Recognition of a GyrI-like domain by a nanobody

A surface that mixes aliphatic side chains with carboxylates makes conflicting demands: the former are best shielded from water, while the latter are costly to bury without a polar partner. A nanobody faced such a surface, built from helices, strands and loops, on a GyrI-like small molecule binding domain-containing protein from a marine sediment metagenome. All structures and effects described here are model-based predictions, untested by experiment.

Target sequence: MEKILIATVQHKHGTNFYAAKSLSGLTKQLAKYTRDWWDKECFDIQMPKSEIDQVDTYFINVDSESLELSGHIEIYD

Starting nanobody: QVQLVESGGGSVQAGGSLRLSCVASGDHSSITQMGWFRQAPGKEREGVAALYTNVGWTYYADSVKGRFTVSLDNAKNTVYLQMNSLKPEDTALYYCAARSKYSFSILNEKAYKYWGQGTQVTVSA

Here is the predicted structure of the unmutated complex.
Amino acid sequence: MEKILIATVQHKHGTNFYAAKSLSGLTKQLAKYTRDWWDKECFDIQMPKSEIDQVDTYFINVDSESLELSGHIEIYD
Amino acid sequence: QVQLVESGGGSVQAGGSLRLSCVASGDHSSITQMGWFRQAPGKEREGVAALYTNVGWTYYADSVKGRFTVSLDNAKNTVYLQMNSLKPEDTALYYCAARSKYSFSILNEKAYKYWGQGTQVTVSA
């Protein structure tokens, strides 16, 4: 039985959904999202080197966006 | 505002076990992660074990993996730290910590906003 995690990002244009088998897999996808918007949303903050810090820093500082994390979700055929 | 109160500390001989408890009160429904930290005399405070409250994922420092287990009882708003096979180097003041926004730096003390007063664990040789 396979389990996944889902993260959602609510922003002014809608909601993005990200799925992965691990928190590490969510982190990679979320970090890419934060990098794509960093210059616009966090222009006065130096982007951290680590992807975990990128995600944490972005969502702490960008008040107009919210990150939520699901529990483990079982996948059925 | 969230208040955290630890209990369950004490003295034990090496090889023994202790179970710490941390009860959350106040505006605790917004808590997304809780963890245990410890500080030995003359050392920096370090992350020991933590979990995300709604997903149940647990994380451990390398020094305690296989010996310690963190768990959560949502009905009692209580996080536990089961400490087995205790060693003298586990002697420290153990703190409970919590946060309301998600942070992926789950064992980093800077990720936590709310802190308890600490409970002393002493392991004699």

Residues are numbered sequentially along each chain, and every replacement was in the nanobody. The starting design, which had no reliably modelled binding position, served as the first lead.

The first step was Phe104Leu, in CDR3, and the predicted interaction with the target was essentially unaffected. The leucine lay against the target's Thr27, Val55 and Leu69, with a backbone hydrogen bond to Asp56. These contacts brought no advantage, and the replacement was not kept.

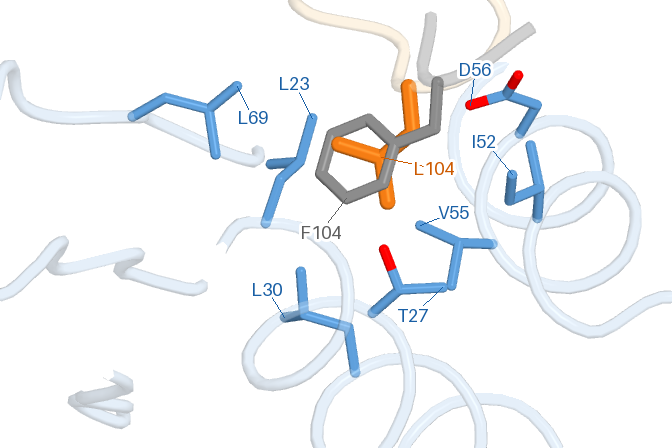
Phe104Leu near the target's Thr27, Val55, Asp56 and Leu69, with the old side chain gray, the new one orange and target residues blue. The close-ups each come from a single predicted structure, whose polar contacts are dashed; the description keeps to bonds found in a majority of the models.

In the Tyr102Met/Phe104Ile variant, predicted recognition was about equal to that of the current lead. Within CDR3, Met102 rested on the target's Glu68 and Leu69, while Ile104 met Ile52, Val55 and Leu69 and hydrogen-bonded through its backbone to Asp56. The starting design remained the lead.

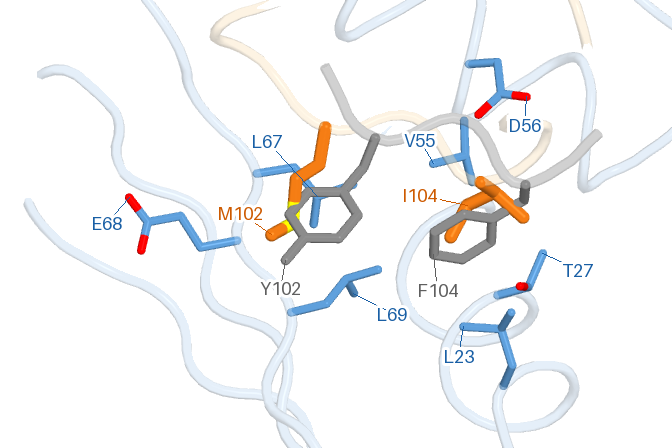
Tyr102Met/Phe104Ile near the target's Val55, Asp56, Glu68 and Leu69.

For modelled binding, Thr32Lys/Trp57Tyr was beneficial. The nanobody now had a defined position, with Lys32 of CDR1 forming a salt bridge to the target's Glu68, and Tyr57 of CDR2 lying against Leu5 and His72. Charge pairing, a better-fitting ring or both could have been responsible. The pair was carried forward.

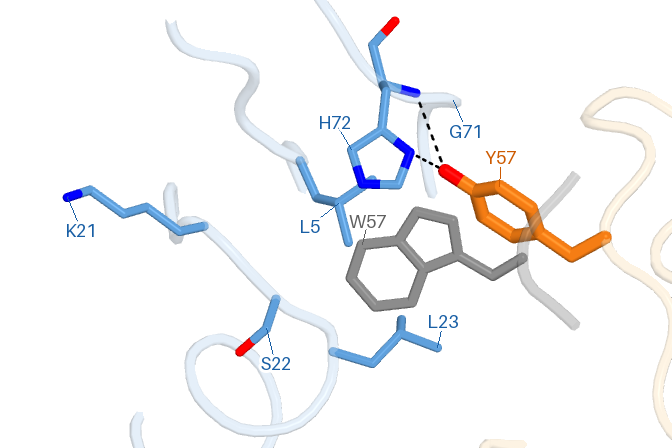
Trp57Tyr, one of the paired replacements, near the target's Leu5, Leu23 and His72.

With Ser103Ile in CDR3, the predicted interaction benefited. Serine had only grazed the target's Asp56, whereas isoleucine packed against both Asp56 and Ile60. Covering this helix surface apparently outweighed the loss of a hydrogen bond from the nanobody's Tyr102 to the backbone of target Leu69. The variant became the current lead.

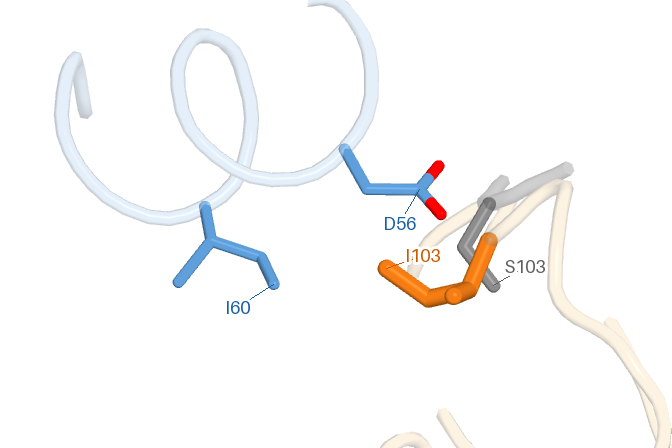
Ser103Ile beside the target's Asp56 and Ile60.

In the Arg99Leu variant, computed recognition roughly matched that of the current lead. The CDR3 arginine had brushed the target's Ile60, and leucine found no lasting contact. Elsewhere the nanobody's Tyr57 gained target Leu23, while its Phe104 lost Leu67 and its Ser105 lost a hydrogen bond to Asp56. Arg99 was retained.

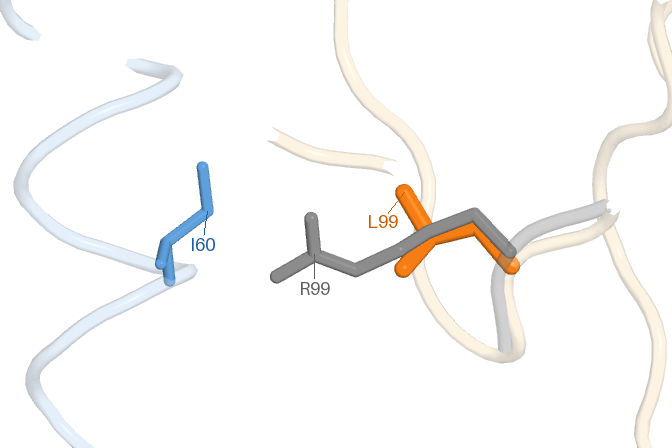
Arg99Leu near the target's Ile60.

Phe104Lys was strongly detrimental to predicted binding. Phenylalanine had sat among the target's Leu23, Thr27, Leu30, Leu67 and Leu69, its backbone bonded to Asp56. With lysine, the nanobody could no longer be placed reliably. Losing the ring and bringing a charge into a largely nonpolar pocket probably both counted against it, and the lead stood.

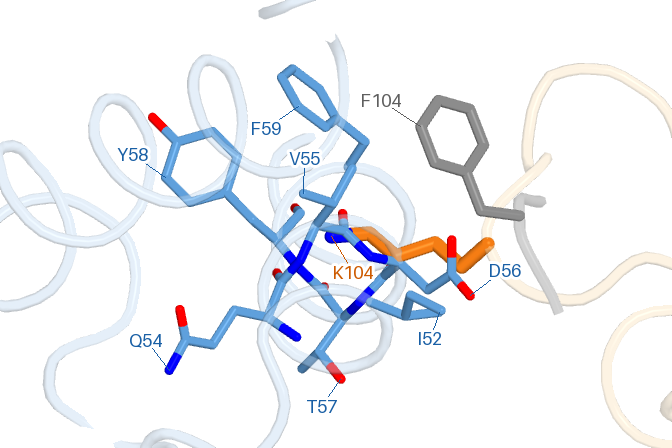
Phe104Lys, with the variant laid onto the earlier design's pose, near the target's Ile52, Val55, Asp56 and Phe59.

With Tyr102Leu, the modelled interaction suffered. Leucine touched the same target residues as tyrosine, Glu68 and Leu69, but the nanobody's Phe104 lost Leu69, although its Tyr57 gained Leu23. A flat ring may have covered this strand better and helped to seat Phe104. Tyrosine stayed.

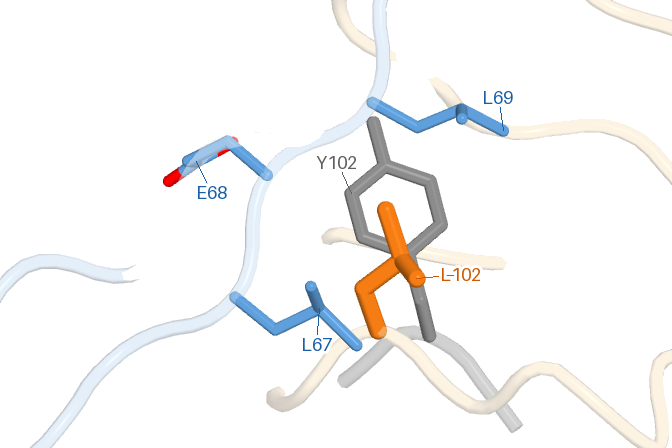
Tyr102Leu against the target's Leu67, Glu68 and Leu69.

In the Ala111Leu variant, predicted recognition improved over the current lead. The CDR3 alanine had made no persistent contact, but leucine reached the target's Asp56 and Ile60, taking over from the nanobody's Ile103. The nanobody also gained contacts from Tyr52 to target Leu69, Tyr57 to Leu23 and Arg99 to Ile60. The benefit may therefore have come from better seating of the whole interface. Leu111 was adopted.

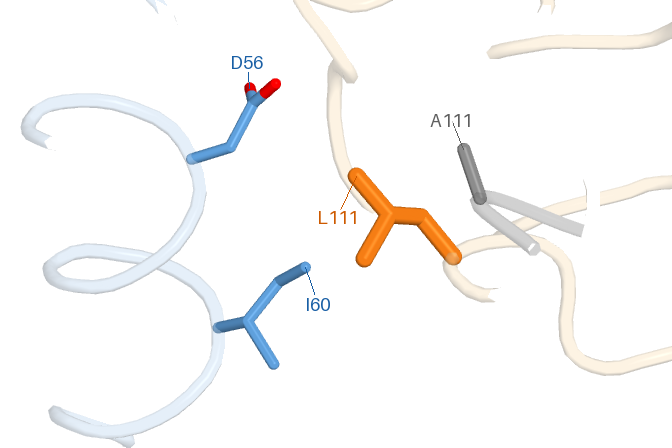
Ala111Leu beside the target's Asp56 and Ile60.

As far as computed binding went, Ile106Phe was beneficial. Isoleucine at this CDR3 position had scarcely reached the target's Leu23, whereas the longer, broader phenylalanine lay firmly against it, presumably shielding more nonpolar surface from water. This variant became the current lead.

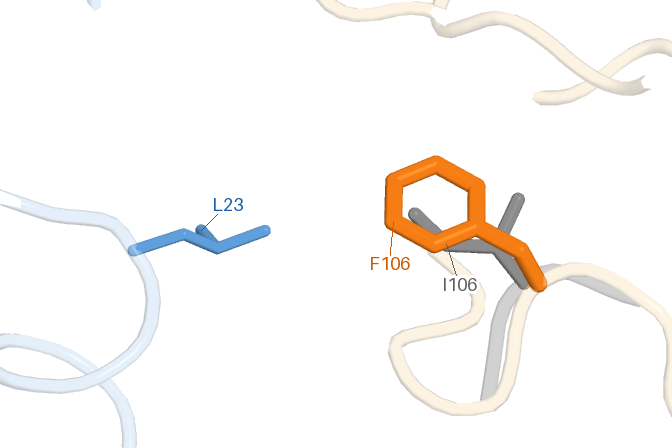
Ile106Phe beside the target's Leu23.

After His28Phe in CDR1, the predicted interaction was about the same. Neither ring made sustained contact with the target, so the added hydrophobicity seemingly had nothing to act on. His28 was left in place.

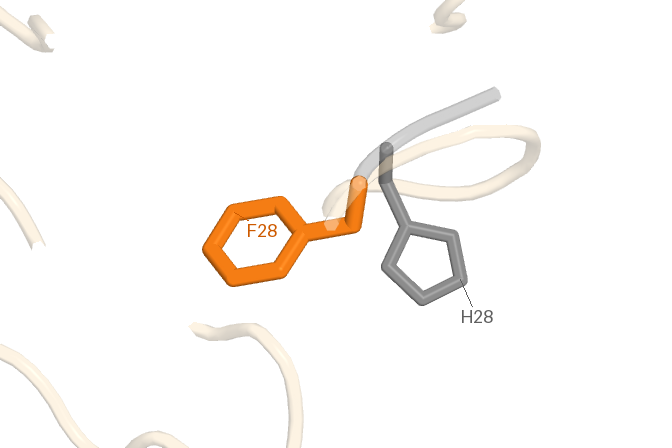
His28Phe, with no target residue close enough to be drawn.

In the Phe104Arg variant, modelled recognition was poorer than in the current lead. Phenylalanine had by now settled among the target's Leu23, Leu30, Val55, Leu67 and Leu69. Arginine kept Leu23 and the backbone bond to Asp56, touched Ile52 and hydrogen-bonded to Thr27, but gave up the rest of the pocket. The nanobody's Tyr57 also lost target Leu5. The new polar contact apparently could not repay the lost packing, and the variant was set aside.

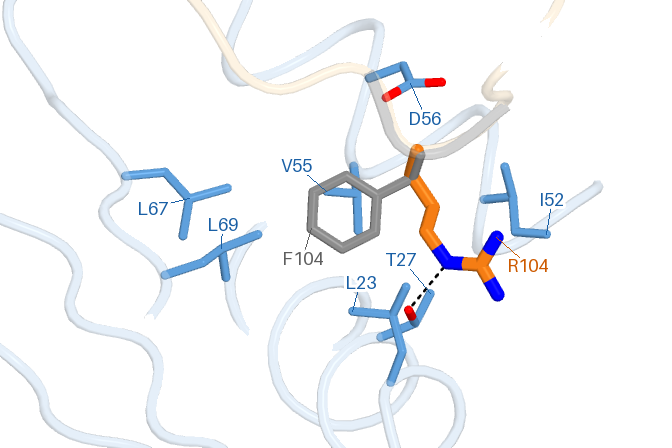
Phe104Arg among the target's Leu23, Thr27, Ile52 and Asp56.

Phe104Leu, now made in the current lead, was detrimental to predicted binding. Leucine touched the target's Leu23, Thr27 and Val55 and preserved the backbone bond, but missed Leu30, Leu67 and Leu69. The nanobody's Tyr102 lost Leu67 as well. The same replacement had been neutral in the starting design, perhaps because there was then no settled interface to disturb. Phe104 was retained.

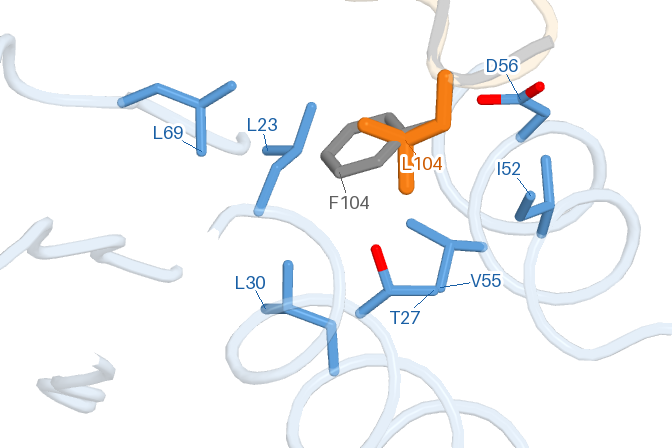
Phe104Leu among the target's Leu23, Thr27, Leu30, Val55 and Leu69.

With Tyr102Arg, the computed interaction suffered greatly. Arginine formed a salt bridge with the target's Glu68 but abandoned Leu67 and Leu69. In the nanobody, Val55 lost target Gly71, Tyr57 shifted from Leu23 to Leu69, and Phe104 from Leu69 to Ile52. With the nanobody's Lys32 already paired to Glu68, another cation probably offered little in exchange for the ring. The lead was unchanged.

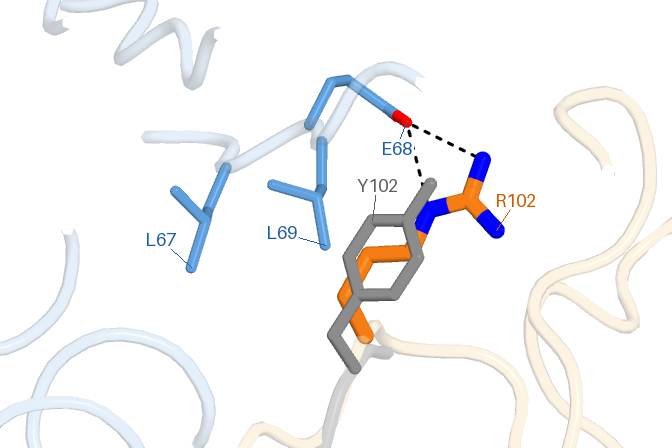
Tyr102Arg beside the target's Leu67, Glu68 and Leu69.

In the Phe104Met variant, predicted recognition was far poorer than in the current lead. Methionine touched the target's Leu23, Val55, Asp56 and Leu69 and kept the backbone bond, but lost Leu30 and Leu67. A flexible chain may have filled the pocket less well than a rigid ring, though the contacts did not explain why it fared worse than arginine. It was not kept.

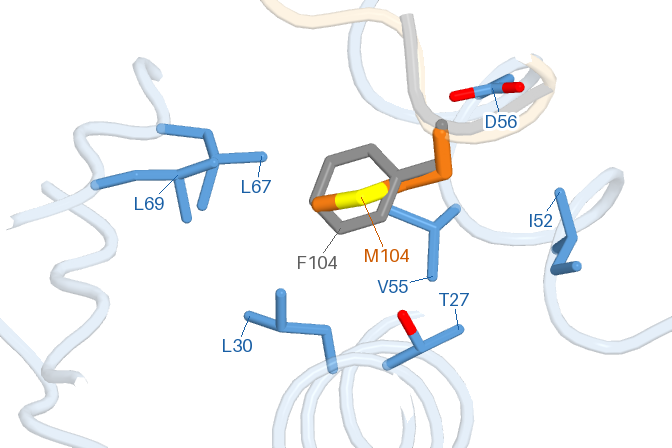
Phe104Met among the target's Leu30, Val55, Asp56, Leu67 and Leu69.

For modelled binding, Phe104Trp was severely detrimental. Tryptophan kept all of phenylalanine's partners on the target, added Thr27 and Ile52, and hydrogen-bonded to Thr27. The contacts alone did not account for the result; the larger indole may have crowded the pocket. Phenylalanine stayed.

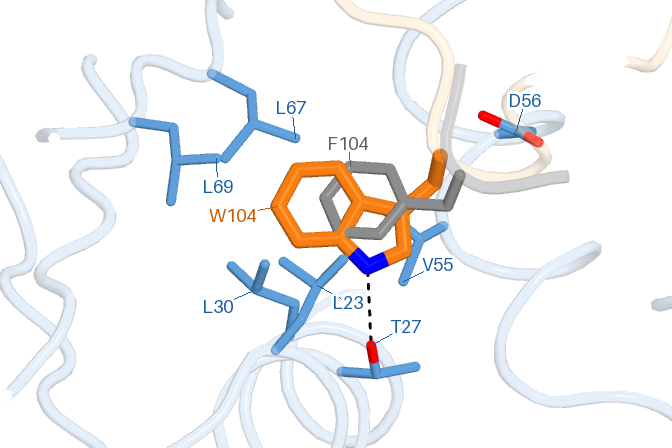
Phe104Trp among the target's Leu23, Thr27, Leu30, Val55, Leu67 and Leu69.

With Tyr52Lys in CDR2, the predicted interaction suffered. Lysine still touched the target's Leu69, but the nanobody's Tyr57 and Phe106 both lost target Leu23. New contacts from the nanobody's Val55 to Leu69, Tyr59 to Leu23 and Ser105 to Asp53 did not compensate. The tyrosine ring may have helped to position neighboring loops, and it was retained.

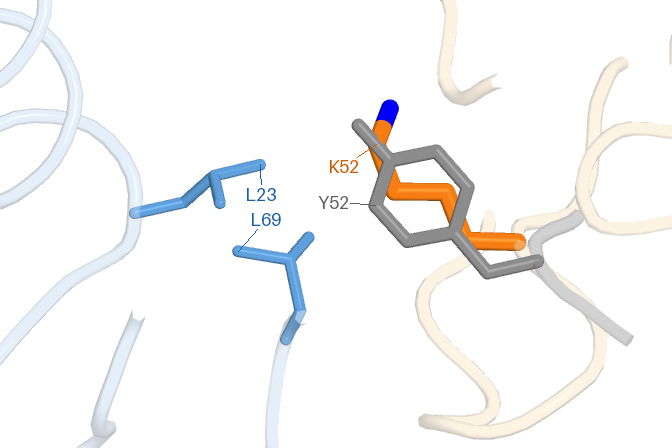
Tyr52Lys near the target's Leu23 and Leu69.

The best design overall carried Thr32Lys/Trp57Tyr/Ser103Ile/Ile106Phe/Ala111Leu. It was predicted to bind far better than the starting nanobody, through a confidently modelled interface.

Final nanobody: QVQLVESGGGSVQAGGSLRLSCVASGDHSSIKQMGWFRQAPGKEREGVAALYTNVGYTYYADSVKGRFTVSLDNAKNTVYLQMNSLKPEDTALYYCAARSKYIFSFLNEKLYKYWGQGTQVTVSA

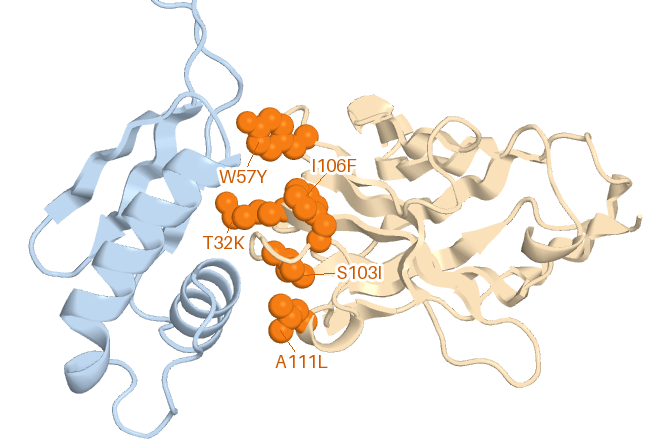
The whole final complex, with the target pale blue, the nanobody pale orange and side chains that differ from the start as orange spheres.

The predictions favored a nonpolar core centered on the nanobody's Phe104, set among the target's Leu23, Leu30, Val55, Leu67 and Leu69. Around it they favored aromatic rings: Tyr102 over the target strand from Leu67 to Leu69, Tyr52 on Leu69 and Phe106 on Leu23. The nanobody's Tyr57 covered target Leu5, Leu23 and His72, and its Val55 covered Ser70 and Gly71. The target's Asp56 and Ile60 suited a branched aliphatic side chain, supplied by Ile103 and later by Leu111.

Polar partners met the target's acids: Lys32 paired with Glu68, Lys101 paired with Asp63 while bonding to the backbone of Phe59 and Ile60, and Ser105 and the backbone of Phe104 bonded to Asp56. Once the interface had formed, the predictions disfavored cations at nanobody positions 52, 102 and 104, leucine at 102, and smaller, more flexible or bulkier substitutes for Phe104. Extra hydrophobicity gained nothing where it did not reach the target.